# Reshaping an antibody interface with a RelE/StbE toxin

The target is a type II toxin-antitoxin system mRNA interferase toxin of the RelE/StbE family, from an Actinomycetes bacterium.

Target sequence: MMPFKLEFLDLAFDEWCKLDSAVATRLRKKLDRRLEQPRIESQRLHGTLADCFKIRDDKSGSRVVYVIEDDEHVVLVVSVGKRADGAAYRIAEARRD

Starting antibody Fv, numbered sequentially along each chain: VH: EVQLVESGGSVVQPGRALRLSCAASGITLKDYDMYWVRQAPGKGLEWLGYIRRKRSKKYYADSVKGRFTISRDNSKNTLYLQMNSLRIEDTAVYYCAKEDSSVSSFFYGMAVWGQGTTVTVSS VL: QSVLTQPRSVSGSPGQSVTISCTGTSSDPWANQSFSWYQQHPGKAPKFMIYDVNKRPSGVPDRFSGSKSGNTASLIISGLQAEDEADYYCSSSWTWRYHVFGGGTQLTVL

A model of the two together, with the target as the first chain:
């Protein structure tokens, strides 16, 4: 029953660091809660991002897009912002490791 | 009781290689992120890098990237630091450390430390 | 590259309180969100004292506490005792996967 650990792809962390501090603070709180139970089917994305889930900041519309790495017990953030451009490609690159 | 014991430190010449070991007891090593940290004589602590639990993914400080390699042998419950192209400034006490698994979000602490092994690089 | 800045030394008398500061850069808004503190006596391995800004591992006395304001973390030691004389290092996860240590603070108990 341990919460998942949070990690970021490099590009996603760069995007996270560009958030307004208020947006980042609200998203951080939602992330901390989500890490206890990260697989929430109503928040799953579709299509090429069907492995991904989202957390949205209602005020700014910014969102965190992540995948679940069950074996390492990790929530891996693959995109942050108002668009998820290239997230599928980023996931494929990360999984080559 | 969790214990980490480093070994393999010695006196070597610049340009040589050395492999350090960190034997773990009381835990299954592969289930935890594991760190290497060094401390030069009279100086502060320097984080060197870590190996992710369960995977072979590793991260290194810029000061050692390309020269040092972290690895793990799960059958021996042992962590390794392979140090190549050693320099005089690599002279230090080398520690291995285990993550604090109770920290759940953005935060990675080094909860359990070995007692260290000394590497001296001199001509 | 992120740097954590600590004073070189601080001192206090037995029974007093001392504060050791640790200031990170502000270039990364999350690099300085969590701080850990380590105590090191001469010739010994570091000991984990504070994590996640203000939480104590089991076995650490409650006279050790932590706080943060902006990019500056503080280790507060109340009821100072002779055995508290040691070096103290702060640490932060600069990019969640990379760690940095401060330069260390020598605490002298007078």
């Amino acid at each position: 029953m341990m919460p998942f650990k949070l990690e970021f792809l490099d590009l996603a962390f760069d995007e996270w660091c560009k958030l307004d501090s208020a947006v980042a603070t609200r998203l951080r709180k939602k992330l901390d809660r989500r890490l206890e139970q990260p697989r929430i089917e109503s928040q799953r994305l579709h299509g090429t991002l069907a492995d991904c889930f989202k957390i949205r900041d209602d005020k700014s519309g910014s969102r965190v897009v992540y995948v679940i790495e069950d074996d390492e017990h990790v929530v891996l953030v693959v995109s942050v912002g108002k668009r998820a451009d290239g997230a599928a490609y980023r996931i494929a690159e990360a999984r080559r490791d | 009781e969790v214990q980490l014991v480093e070994s393999g430190g010695s006196v070597v010449q610049p340009g040589r290689a050395l492999r350090l070991s960190c034997a773990a007891s009381g835990i299954t090593l592969k289930d935890y992120d594991m760190y290497w940290v060094r401390q030069a004589p009279g100086k502060g602590l320097e984080w060197l890098g870590y190996i992710r639990r369960k995977r072979s993914k590793k991260y290194y400080a810029d000061s050692v990237k390309g020269r040092f390699t972290i690895s793990r042998d799960n059958s021996k419950n042992t962590l390794y630091l392979q140090m190549n192209s050693l320099r005089i400034e690599d002279t230090a006490v080398y520690y291995c450390a285990k993550e604090d698994s109770s920290v759940s979000s953005f935060f990675y602490g080094m909860a359990v430390w070995g007692q260290g092994t000394t590497v001296t690089v001199s001509s | 590259q992120s740097v954590l800045t600590q004073p070189r030394s601080v001192s206090g008398s037995p029974g007093q309180s001392v504060t050791i500061s640790c200031t990170g850069t502000s270039s990364d808004p999350w690099a300085n969100q969590s701080f850990s503190w380590y105590q090191q006596h001469p010739g010994k391995a570091p000991k984990f004292m504070i994590y996640d800004v203000n939480k104590r591992p089991s076995g650490v006395p409650d006279r050790f506490s932590g706080s943060k304001s902006g990019n500056t973390a503080s280790l507060i030691i109340s009821g100072l005792q002779a055995e508290d004389e040691a070096d103290y290092y702060c640490s932060s996860s600069w990019t969640w996967r990379y760690h940095v240590f401060g330069g260390g603070t020598q605490l002298t108990v007078l």

All structures and outcomes here come from computation rather than experiment.

## The heavy chain beside target E7

Step 1 makes two replacements, R to H at position H:52 and V to S at position H:103 (H: and L: mark the heavy and light chains; target residues have no prefix). This binder is predicted to match the reference, meaning the best design so far. H:R52 forms salt bridges with E7 and E72, whereas histidine packs against E7 and hydrogen-bonds to it. Position H:103 only grazes the target either way.

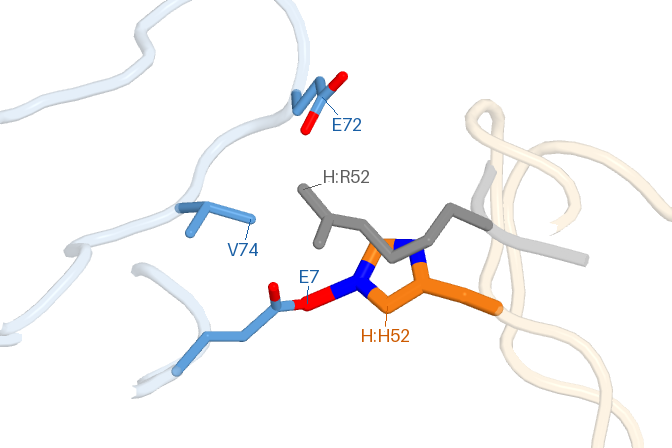
R to H at position H:52, with the old side chain gray, the new one orange, and target E7, E72 and V74 blue. In every panel, a dashed line is a polar contact in that particular model; only those that persist from model to model count as bonds in the text.

In step 2, our model suggests that R to A at position H:52 leaves recognition about the same. Alanine makes no steady contact, so the arginine's salt bridges appear dispensable, perhaps offset by a new one between H:D33 and K5.

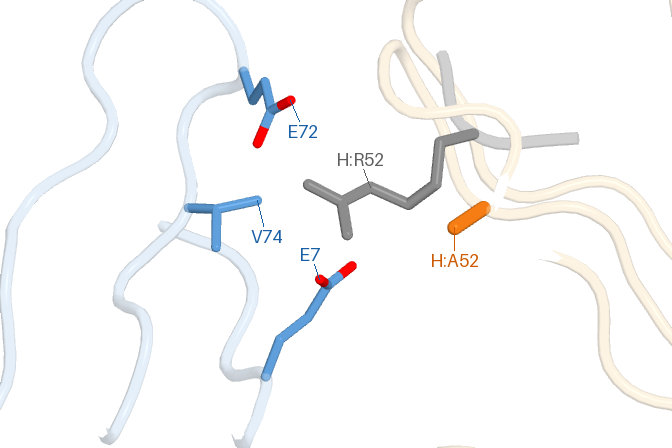
R to A at position H:52, with target E7, E72 and V74.

Step 3 tries R to K at position H:52, and the predicted verdict is neutral. Lysine keeps the positive charge and the bridge to E7, though not to E72. The starting design remains the reference.

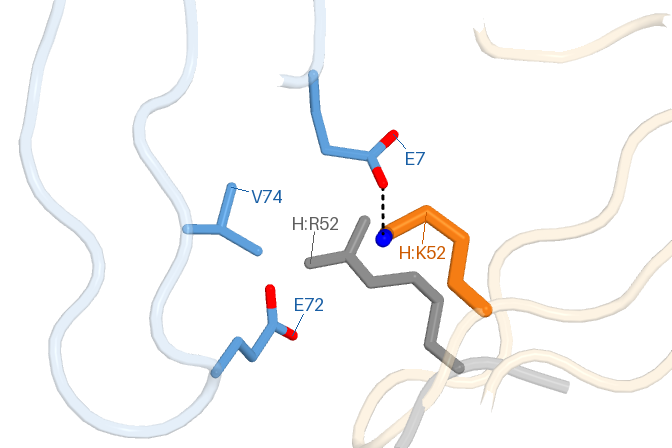
R to K at position H:52, with target E7, E72 and V74.

## CDR-H3 along the target strand

Step 4 carries S to N at position H:102, F to L at H:107, Y to S at H:108 and D to G at L:28, and is expected to bind about as well as the reference. H:Y108 lies against K5 and hydrogen-bonds to the backbone of target L6; serine instead bonds to K5, which may compensate. The other positions contribute little contact before or after.

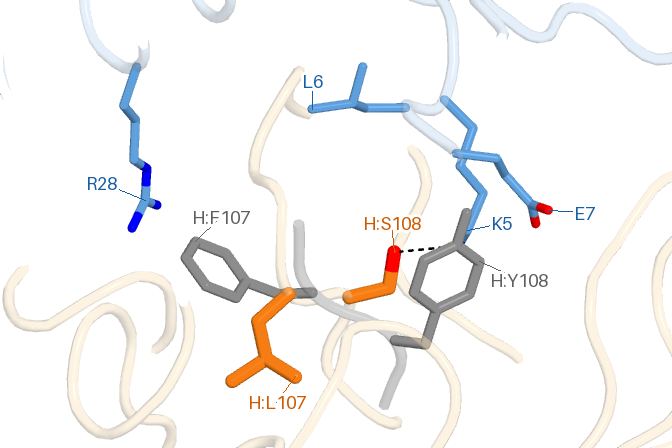
Y to S at position H:108 and F to L at H:107, with target K5, L6, E7 and R28.

For step 5, the model suggests that F to Y at position H:107 hardly affects recognition. Neither ring holds a steady contact, although neighbouring H:F106 trades F8 and W16 for D32.

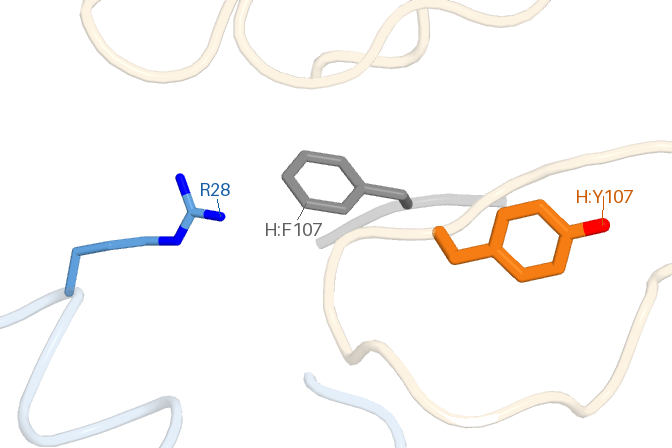
F to Y at position H:107, with target R28.

## CDR-L3 near target D10 and F13

Step 6 introduces R to Y at position L:97, and the computed verdict is beneficial. The salt bridge to D10 disappears and tyrosine finds no steady partner, so local contacts do not explain the gain. Elsewhere, H:D33 pairs with K5. This becomes the reference.

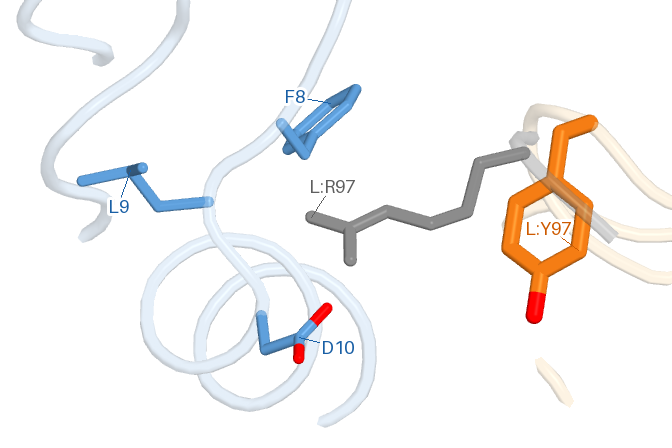
R to Y at position L:97, with target F8, L9 and D10.

With T to I at position L:95, the step 7 binder is predicted to underperform the reference. Threonine rests against F13. Isoleucine is larger and lacks the hydroxyl, but the variant cannot be placed reliably on the target, leaving the cause uncertain.

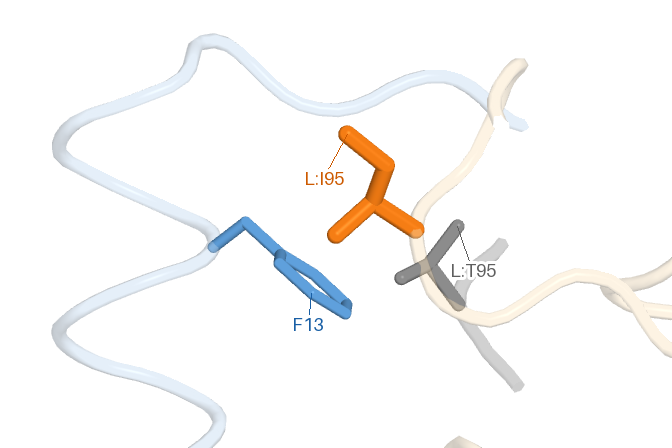
T to I at position L:95, with target F13.

In step 8, our model suggests that R to K at position H:52 with W to A at L:96 hinders recognition. The tryptophan covers E7, F8 and F13 in the reference; the variant has no dependable pose. Since lysine is tolerated in step 3, losing the ring is the likelier cause in this setting.

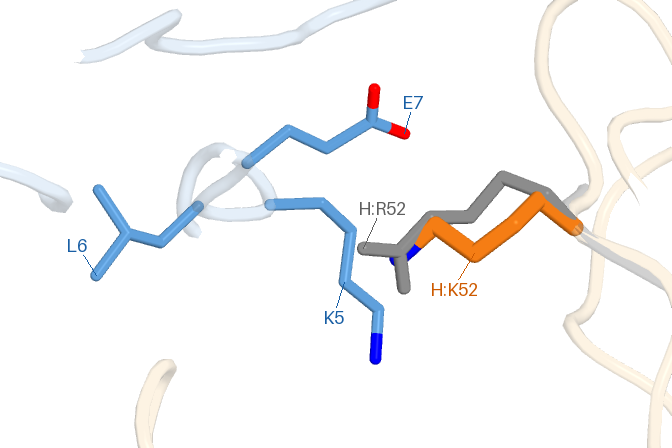
R to K at position H:52, overlaid on the earlier pose, with target K5, L6 and E7.

## The target helix and the charges around K5

Step 9 tests Q to V at position L:33, with a predicted verdict of little consequence. Glutamine leans on R28, while valine meets F13 in a shifted pose. L:W30 leaves F8 and F13, so the packing gains and losses may cancel.

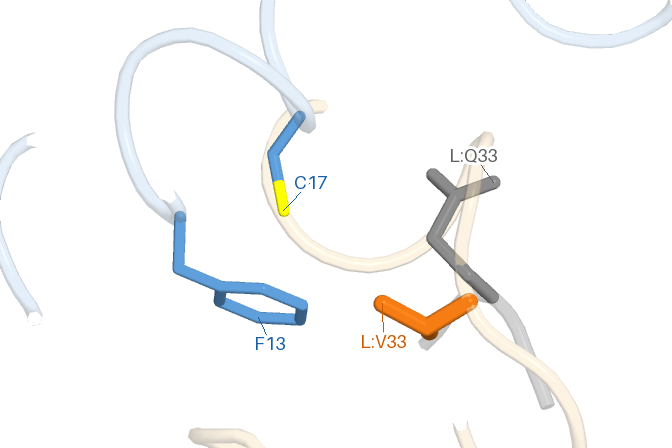
Q to V at position L:33, overlaid in the new pose, with target F13 and C17.

Step 10 carries D to E at position H:33 and E to W at H:99, and falls below the reference in predicted binding. Both original acids form salt bridges with K5. As the pose shifts, H:E33 keeps its bridge, but H:W99 only brushes the lysine. Exchanging a charge partner for a bulky ring plausibly hurts, though neither replacement is tested alone.

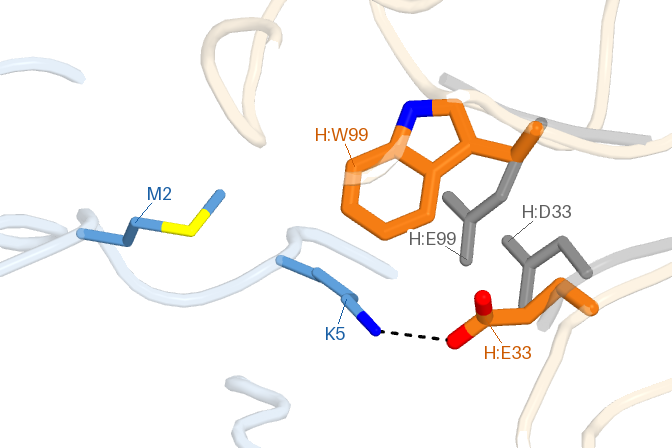
D to E at position H:33 and E to W at H:99, overlaid in the new pose, with target M2 and K5.

For step 11, the model suggests that P to N at position L:29 with A to K at L:31 enhances recognition. Proline's packing against W16, C17 and A24 dwindles to a glancing contact with C17. Lysine, unlike alanine, hydrogen-bonds to the backbone of target L19, and the shifted pose lets L:N32 bond to the W16 backbone. These polar contacts may outweigh the lost packing. Both replacements are kept.

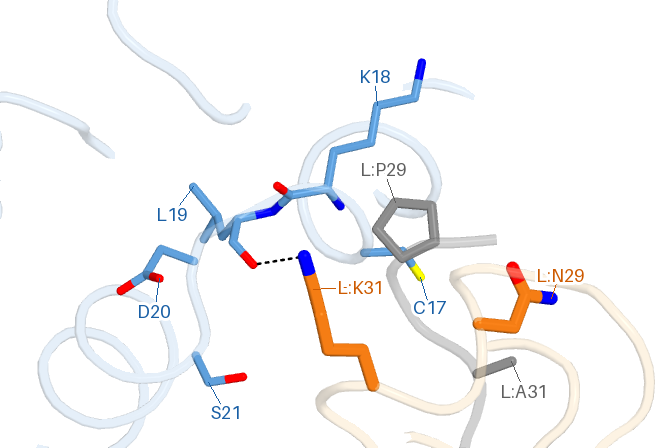
P to N at position L:29 and A to K at L:31, overlaid in the new pose, with target C17 through S21.

## The loops surrounding target F8 and F13

Step 12 makes W to H at position L:96, and the computed verdict is detrimental. Tryptophan spans E7, F8 and F13 and hydrogen-bonds to the F8 backbone. In a shifted pose, histidine retains E7 and bonds to the backbone of target L6. The likely cost is hydrophobic contact surrendered without a substitute.

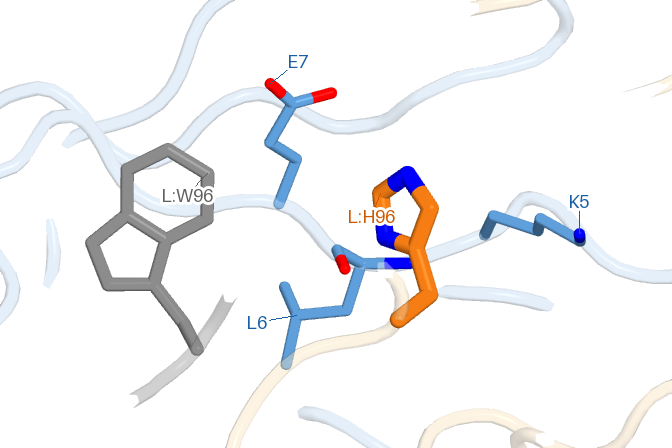
W to H at position L:96, overlaid in the new pose, with target K5, L6 and E7.

Carrying F to Y at position H:107 and S to P at L:34, the step 13 binder is predicted to outperform the reference. Neither position touches the target steadily before or after, so contacts offer no explanation. Proline might stiffen its loop, but its effect is not isolated. Both go forward.

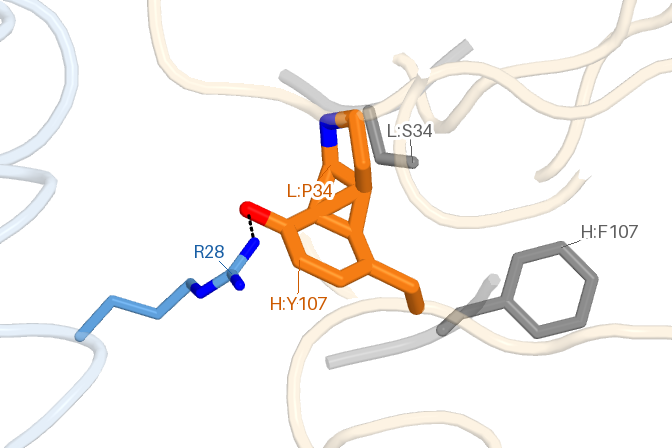
S to P at position L:34 and F to Y at H:107, with target R28.

Step 14 combines R to K at position H:55, S to L at L:93, W to R at L:94 and W to A at L:96, which our model suggests improves recognition. The pose shifts, and position H:55 exchanges hydrogen bonds to the D70 and D71 backbone for a salt bridge with E72. L:L93 gains packing against F13, which position L:94 still only skims. L:A96 nestles against F8, D10 and F13, its backbone bonding to D10.

Unlike in step 8, alanine arrives with a nearby leucine that may take over some of the ring's hydrophobic role. No single replacement can claim the credit, and all four join the reference.

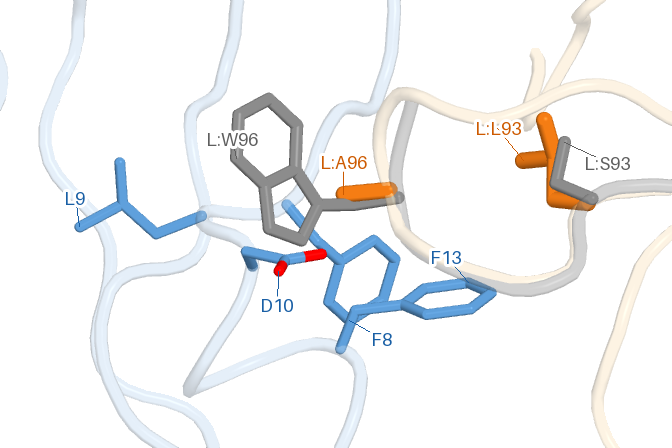
W to A at position L:96 and S to L at L:93, overlaid in the new pose, with target F8, L9, D10 and F13.

Step 15 tries Y to F at position H:107 and Q to V at L:33; the predicted verdict is neutral. Phenylalanine just reaches target L6, while valine keeps glutamine's contact with F13 but loses C17. The reference stands.

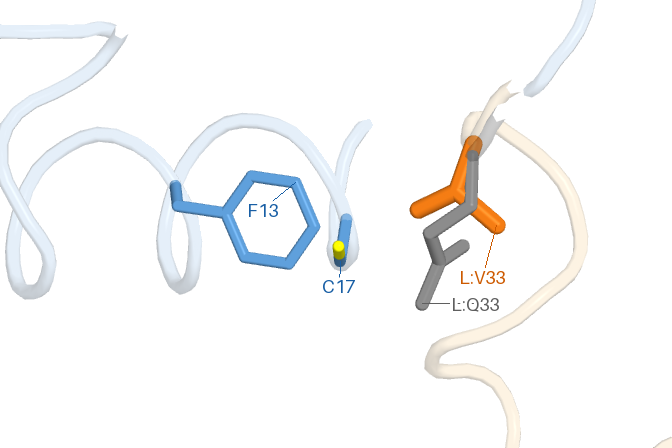
Q to V at position L:33, with target F13 and C17.

Step 16 carries S to F at position H:105, N to A at L:29, R to M at L:94 and T to Y at L:95, and is predicted to bind far worse than the reference. H:S105 pairs backbone to backbone with target L6, whereas phenylalanine packs against that residue and R28. Alanine loses asparagine's hydrogen bond to the C17 backbone, and positions L:94 and L:95 remain marginal. Salt bridges from H:K55 to E72 and H:K57 to D97 also vanish. Together, these polar losses probably outweigh the added packing.

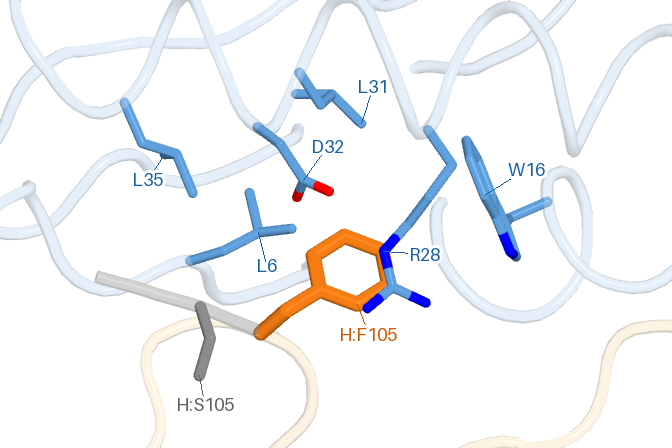
S to F at position H:105, with target L6, W16, R28, L31, D32 and L35.

## The whole interface

The best design comes from step 14 and is predicted to bind far better than the start. It accumulates the replacements of steps 6, 11, 13 and 14.

Final sequence: VH: EVQLVESGGSVVQPGRALRLSCAASGITLKDYDMYWVRQAPGKGLEWLGYIRRKKSKKYYADSVKGRFTISRDNSKNTLYLQMNSLRIEDTAVYYCAKEDSSVSSFYYGMAVWGQGTTVTVSS VL: QSVLTQPRSVSGSPGQSVTISCTGTSSDNWKNQPFSWYQQHPGKAPKFMIYDVNKRPSGVPDRFSGSKSGNTASLIISGLQAEDEADYYCSSLRTAYYHVFGGGTQLTVL

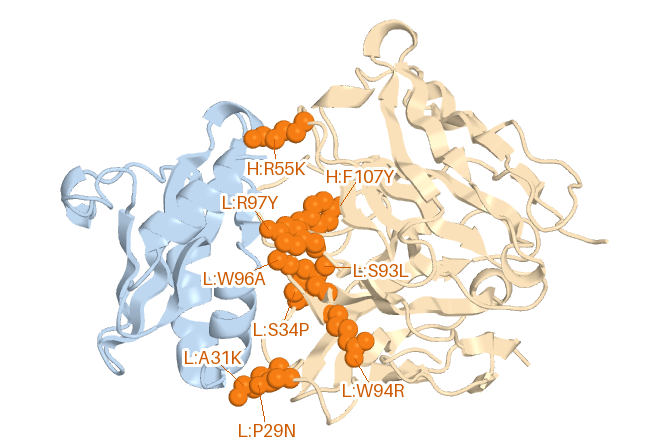
The final complex, with the target pale blue, the binder pale orange and side chains differing from the start as orange spheres.

The predictions favor complementary charges: an acid at H:99 facing K5, and basic residues at H:53, H:55 and H:57 facing E7, E72 and D97. Position H:52 tolerates several side chains in the starting design. Around F8 and F13, they favor hydrophobic cover from H:F106 and CDR-L3, supplied either by tryptophan at L:96 or by alanine there alongside leucine at L:93 and the accompanying replacements.

They also favor hydrogen bonds to the target's backbone, from small residues at H:104 and H:105 and polar ones at L:29, L:31 and L:32. Tyrosine is preferred to arginine at L:97, and L:P34 with H:Y107 helps, for reasons the contacts leave open. The predictions discourage isoleucine at L:95, shrinking L:96 without compensating packing, and the combinations that put bulky aromatics at H:99 or H:105.